Student: What surface does this minibinder cover?

Tutor: It lies across a helix and neighbouring strands of a DUF4440 domain-containing protein from Actinomycetes, where nonpolar side chains mix with charged ones.

Student: Here is the target: MMRQLADRPEDVPMVFAERFNTGDVEAVAEVYERGAVFVAEPGSPLTGDEAHAANGRFVLLGLPITVRPRHVYTTGDIALLIVDWLIEGTDRDGRPVHIEGTATDVARRGQDGRWRYAIDNPFGVQPGIGGQL

And the starting binder: MRKYAGYGPLLVKVGGRYFLILAFNEEKFRRSVRRALRRLSPEEREEFKREVLRELEYFYDPDDEDYKAFRRALLEELE

Predicted complex (target, then binder):
């Protein structure tokens, strides 16, 4: 049975991970607001079908993600989430996979009282293009 | 052949680092390739070429016009 969407902002990463780990891309998509931004890499925000495709690429690896919320800062209907994450296993060619990062995400409470990602920024602590101010 | 979510973006590993190459259209493909190349040594560029081609060949037939366009774009950016 798939977990309901989060009632609290600190639960959004766990709901995401449980759905991610089913391999069901549409179930994962429900954790996102309509129009949510997926930052494929620093400086590269995606929306719509491209965001769906990029996030789906990770889901379709068929490998488990683990998440560890480090910090969650909430004000009203908006929260900033700092979440350590790891995808690990063996790819389709038998090669080891180890992808990790610290996400800087934004979740927002919808009219239904449920919290969803508004911005999913999985590599947000990495330097961007050029690395300059 | 994949036609769903996950189609278009290529995930490649070079020198222990992961790069997402955005094969949504030629402009985004070239931009993401250039971004990756700036972070790669000359020695790593040959590995990068192989890994991108491996991903393209997984998702596209060799006769696919998108494959041909992305392959050509990759080779041009490496020259």

Where do the outcomes come from?

Tutor: Structures and binding changes alike are computed by a model that judges each variant's interface, not measured.

Student: The first round edits the binder with P9A in strand 1, Y18S in strand 2 and R35N in helix 1. What happens?

Tutor: Predicted binding is about unchanged, so the starting design stays. Ala9 keeps the target's Ala54 but leaves Ala53 and Arg57. Ser18 loses target His98 while still touching Ile99, and Asn35 replaces a salt bridge to target Glu41 with a hydrogen bond. New contacts elsewhere may compensate.

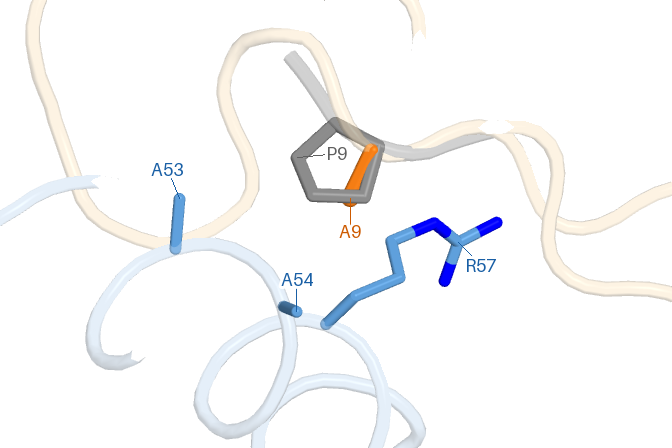
P9A beside target Ala53, Ala54 and Arg57, with the old side chain gray, the new one orange and target residues blue. Throughout, dashed lines are the polar contacts of just the one model drawn; the text goes by what most predictions agree on, which may be fewer bonds.

Student: What about P9A with K13R, also in strand 1, and Y18V?

Tutor: That is a predicted gain, and it becomes the best design so far. Lys13 only grazes the target, whereas Arg13 forms a salt bridge with its Asp91, hydrogen-bonds to its Pro96 backbone and lies against its Ile99. Val18 also touches Ile99. No single edit can take the credit.

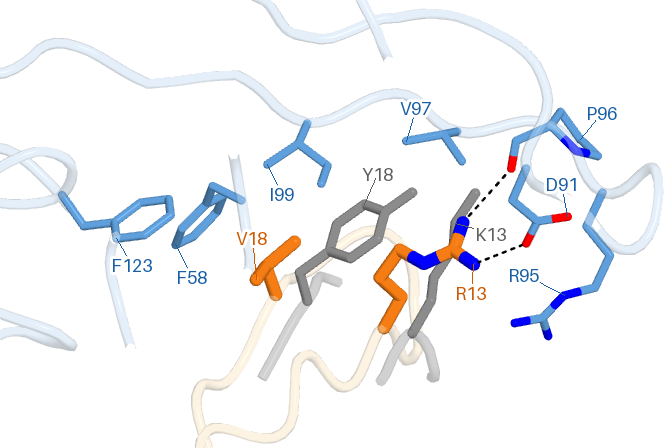
Y18V and K13R with target Phe58, Asp91, Pro96 and Ile99.

Student: And E51R, in helix 2?

Tutor: It brings a large predicted loss and is dropped. Glu51 pairs with the target's Arg95. Arginine puts two positive charges together, probably turning attraction into repulsion.

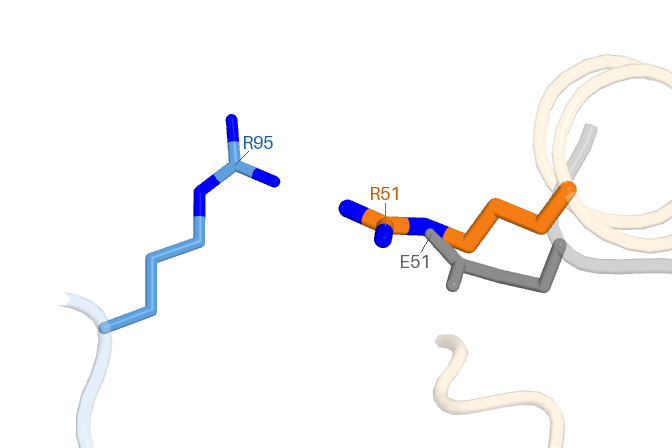
E51R beside target Arg95.

Student: How does A9Y fare?

Tutor: It is predicted to be very harmful, so alanine stays. Ala9 rests on target Ala54, while tyrosine also reaches Phe38, Ala40, Arg57 and Phe58. However, binder Leu20 loses target Ala40 and Phe58, and binder Leu22 loses target Leu46. The ring seems to win its contacts by crowding out its neighbours.

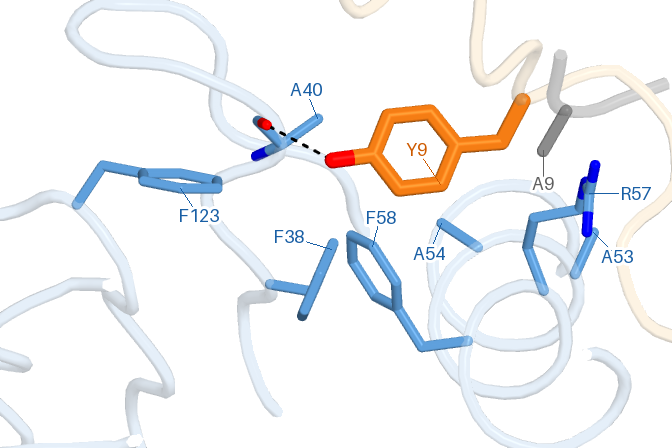
A9Y among target Phe38, Ala40, Ala54, Arg57 and Phe58.

Student: What about L11V in strand 1 with L22F in strand 2?

Tutor: The pair gives a large predicted loss and is discarded. Leu11 spans the target's Arg57, Phe58 and Leu61, but the shorter valine reaches only Arg57. Phe22 touches target Leu46 just as leucine does. Lost nonpolar packing at position 11 is a plausible cause, though it isn't isolated.

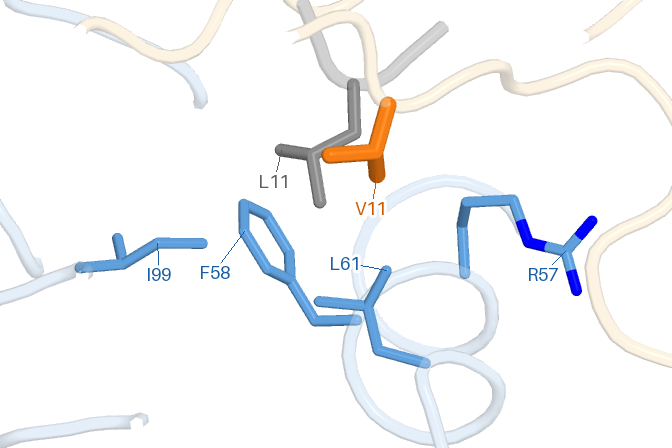
L11V with target Arg57, Phe58 and Leu61.

Student: And R2D in a loop, with F19A and L22K in strand 2?

Tutor: Together they are predicted to be very harmful, and none is kept. Lys22 trades packing against target Leu46 for a salt bridge with Glu50, and binder Leu20 loses target Phe58. Binder positions 2 and 19 have little or no target contact, although removing a phenylalanine could weaken the binder's own fold.

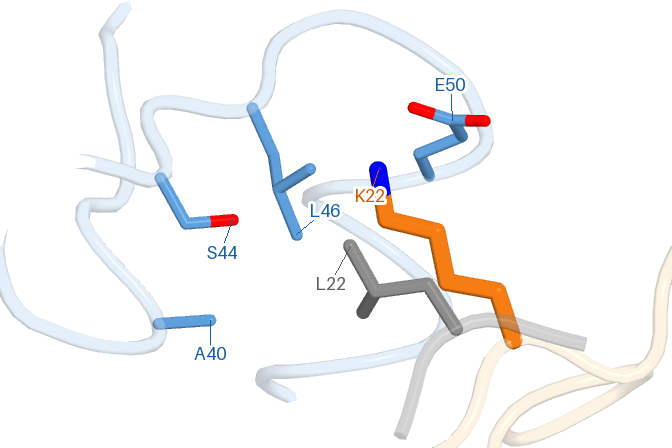
L22K near target Leu46 and Glu50.

Student: What comes of the loop edit G8P with R13M?

Tutor: A predicted gain, and both join the best design so far. Met13 gives up the salt bridge to target Asp91 and settles against Val97 and Ile99, which suit a nonpolar chain. It also removes a positive charge near target Arg95. Pro8 makes no lasting contact but may stiffen the loop, so either edit could matter.

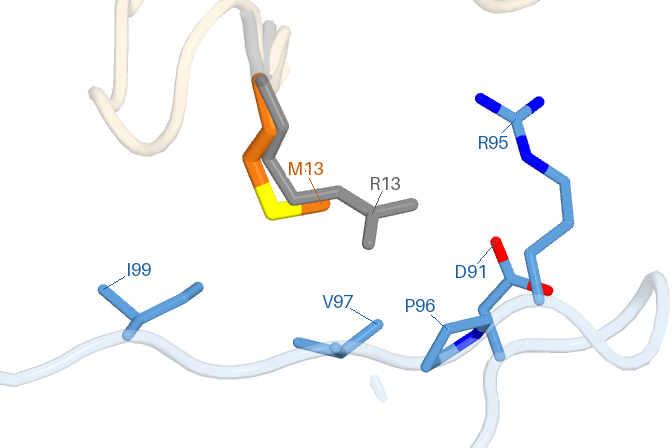
R13M with target Asp91, Arg95, Val97 and Ile99.

Student: What does R54K do in helix 2?

Tutor: It is predicted to be harmful, so arginine remains. Arg54 bridges the target's Asp91 and Asp93, whereas lysine keeps only the Asp93 bridge. Arginine's broad charged tip probably spans this loop better.

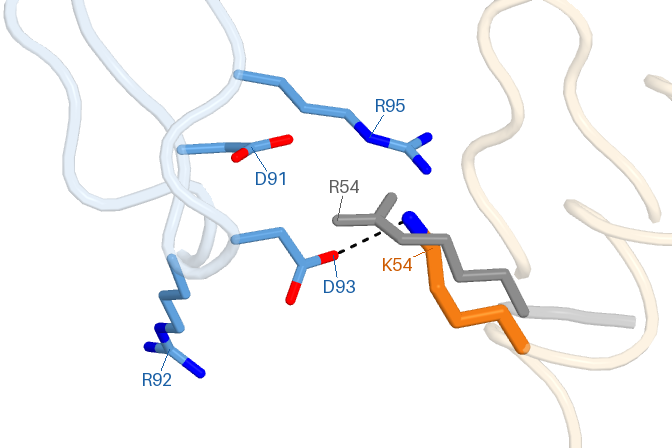
R54K beside target Asp91, Arg92, Asp93 and Arg95.

Student: And L11I?

Tutor: That edit is predicted to be harmless but no improvement, so Leu11 stays. Isoleucine covers the same target residues, Arg57, Phe58 and Leu61, as suits a nonpolar side chain of equal size.

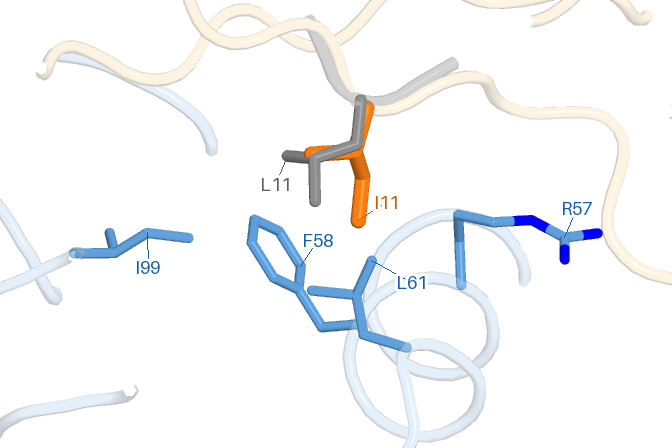
L11I with target Arg57, Phe58 and Leu61.

Student: How about L11D with R38W in helix 1?

Tutor: The predicted loss is large, and both are dropped. The model cannot place this binder reliably, so there are no new contacts to read. A charge beside the target's Phe58 and Leu61 would probably be costly. Binder Arg38 only brushes target Ile129, but its replacement may contribute too.

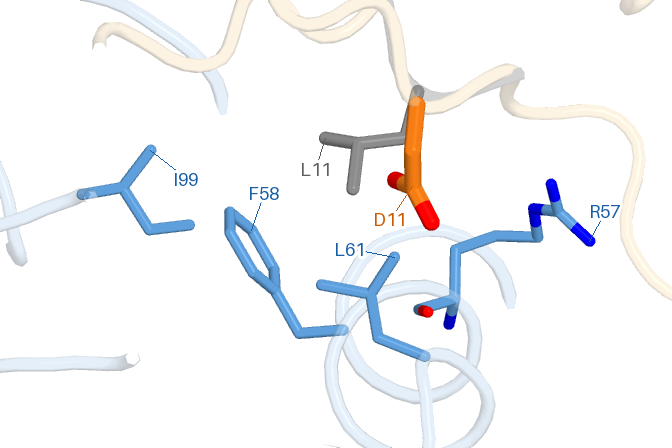
L11D with target Arg57, Phe58, Leu61 and Ile99.

Student: What of Y7T, in the loop before strand 1?

Tutor: It gives a predicted loss, so tyrosine stays. Tyr7 only skims target Ala53 here, and threonine has no stable contact. The contacts don't really explain this result.

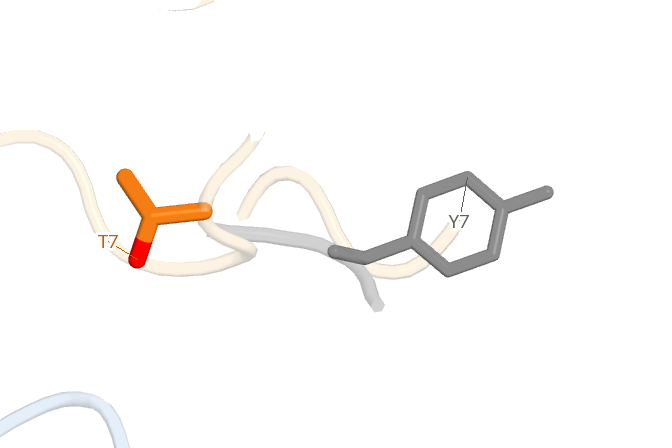
Y7T with the old binder laid onto the new pose, and no target residue close enough to draw.

Student: And L11E with R38Y?

Tutor: They are predicted to be very harmful and are set aside. Again the binder has no dependable placement. Glutamate is longer than aspartate but still replaces leucine's nonpolar packing with a charge. That suggests the same problem, though position 38 changes in both rounds.

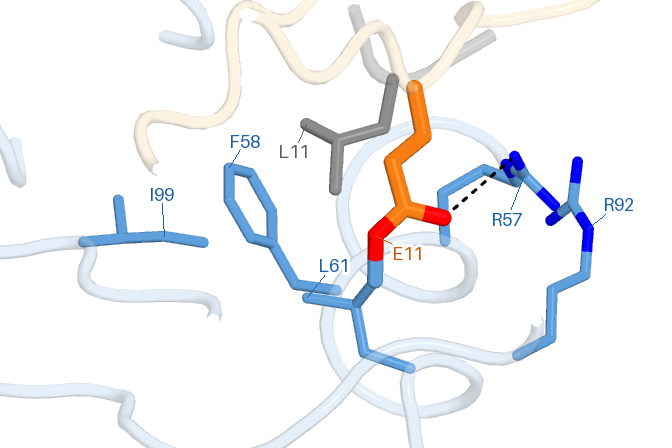
L11E with target Arg57, Phe58, Leu61 and Arg92.

Student: What happens with A9I, L11F and, in helix 1, R39H?

Tutor: A large predicted loss leaves the best design so far unchanged. Phe11 keeps leucine's partners and adds target Ile99, Ile9 loses target Ala53, and His39 loses a salt bridge to target Glu41. The binder shifts, and its Leu22 and Arg54 let go of target Leu46 and Asp91, respectively. Extra bulk on strand 1 may be responsible.

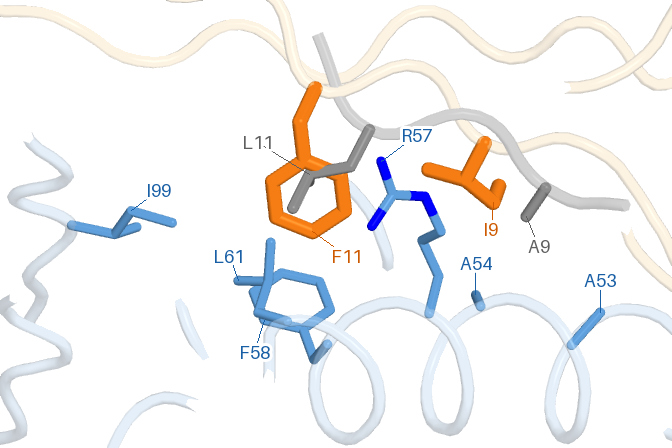
L11F and A9I with target Ala53, Ala54, Phe58 and Ile99.

Student: And A9F with Y58M in helix 2?

Tutor: This pair is predicted to be very harmful and isn't kept. Phe9 adds contact with target Glu50, while binder position 58 moves from target Arg92 to Arg57. Binder Leu22 again loses target Leu46, as it does with tyrosine or isoleucine at position 9. That hints at crowding, without clearing Y58M.

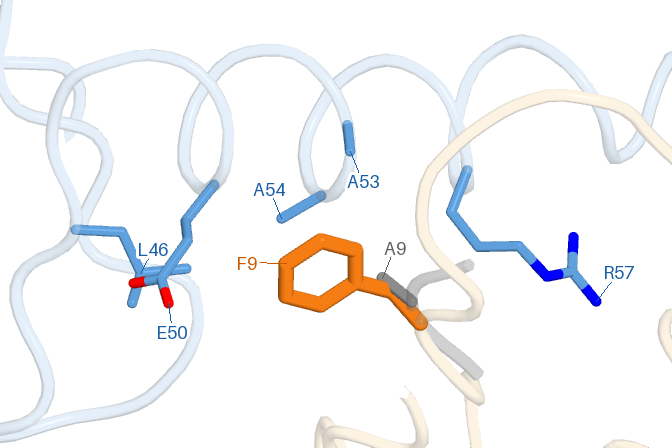
A9F with target Leu46, Glu50, Ala53 and Ala54.

Student: What does V18G do?

Tutor: It causes a large predicted loss, so valine stays. Val18 nestles among the target's Phe58, Ile99 and Phe123, while glycine hardly reaches the surface. It probably leaves a gap and may loosen the strand. Even serine, in the first round, keeps contact with Ile99.

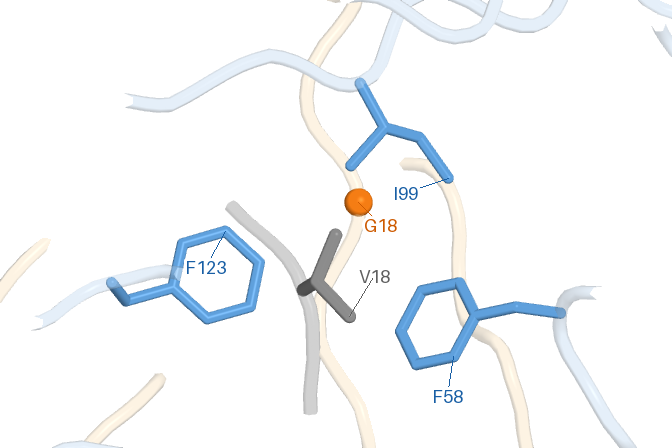
V18G with target Phe58, Ile99 and Phe123.

Student: And R39H alone?

Tutor: It is predicted to be helpful and is carried forward. His39 keeps target Ile129 and gives up the salt bridge to Glu41, while the backbone of binder Leu20 gains a hydrogen bond to that glutamate. The shorter side chain may let strand 2 settle closer. This suggests that the earlier loss involving R39H comes from its companion edits.

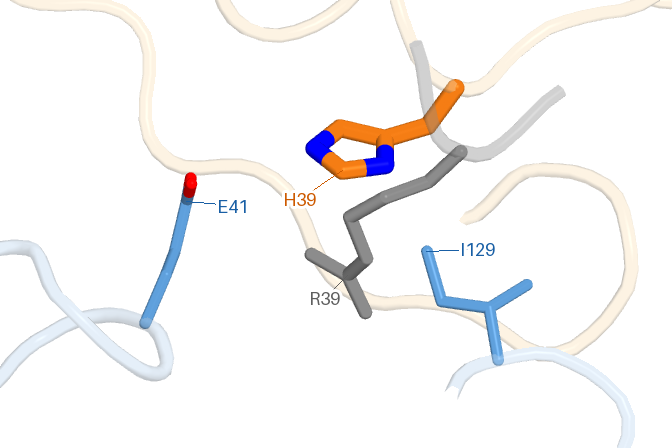
R39H beside target Glu41 and Ile129.

Student: Which design is best overall?

Tutor: This one, with G8P, P9A, K13M, Y18V and R39H. It shows a large predicted gain over the start, with a confidently modelled interface.

Its sequence is: MRKYAGYPALLVMVGGRVFLILAFNEEKFRRSVRRALRHLSPEEREEFKREVLRELEYFYDPDDEDYKAFRRALLEELE

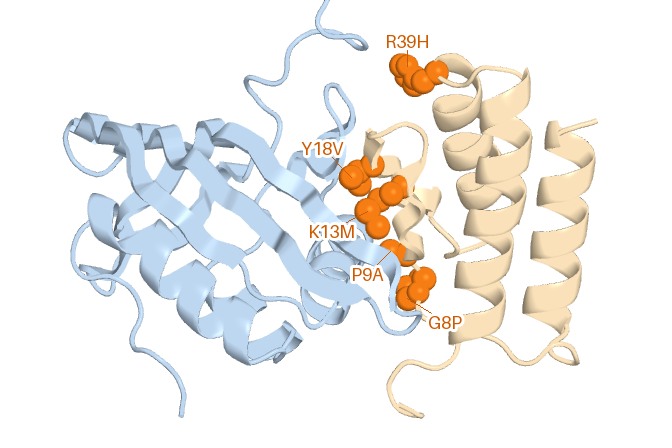
The final complex, with the target pale blue, the binder pale orange and side chains that differ from the start as orange spheres.

Student: So what does this target want from a binder?

Tutor: The predictions favor a nonpolar strand face with closely fitted side chains. That means a compact residue at 9 against the target's Ala53 and Ala54, leucine or isoleucine at 11 over its Phe58 and Leu61, and a side chain such as valine at 18 reaching its Ile99. The binder's Met13, Leu20 and Leu22 extend that face.

Around the edge, they favor glutamate at 51 facing target Arg95, arginine at 54 facing target Asp93, tyrosine at 7 and histidine at 39. They argue against bulk at 9, glycine at 18 and a positive charge at 51. On the evidence of combined edits only, they also disfavor a shorter or acidic residue at 11. Added contacts seem worth little when they displace the packing beside them.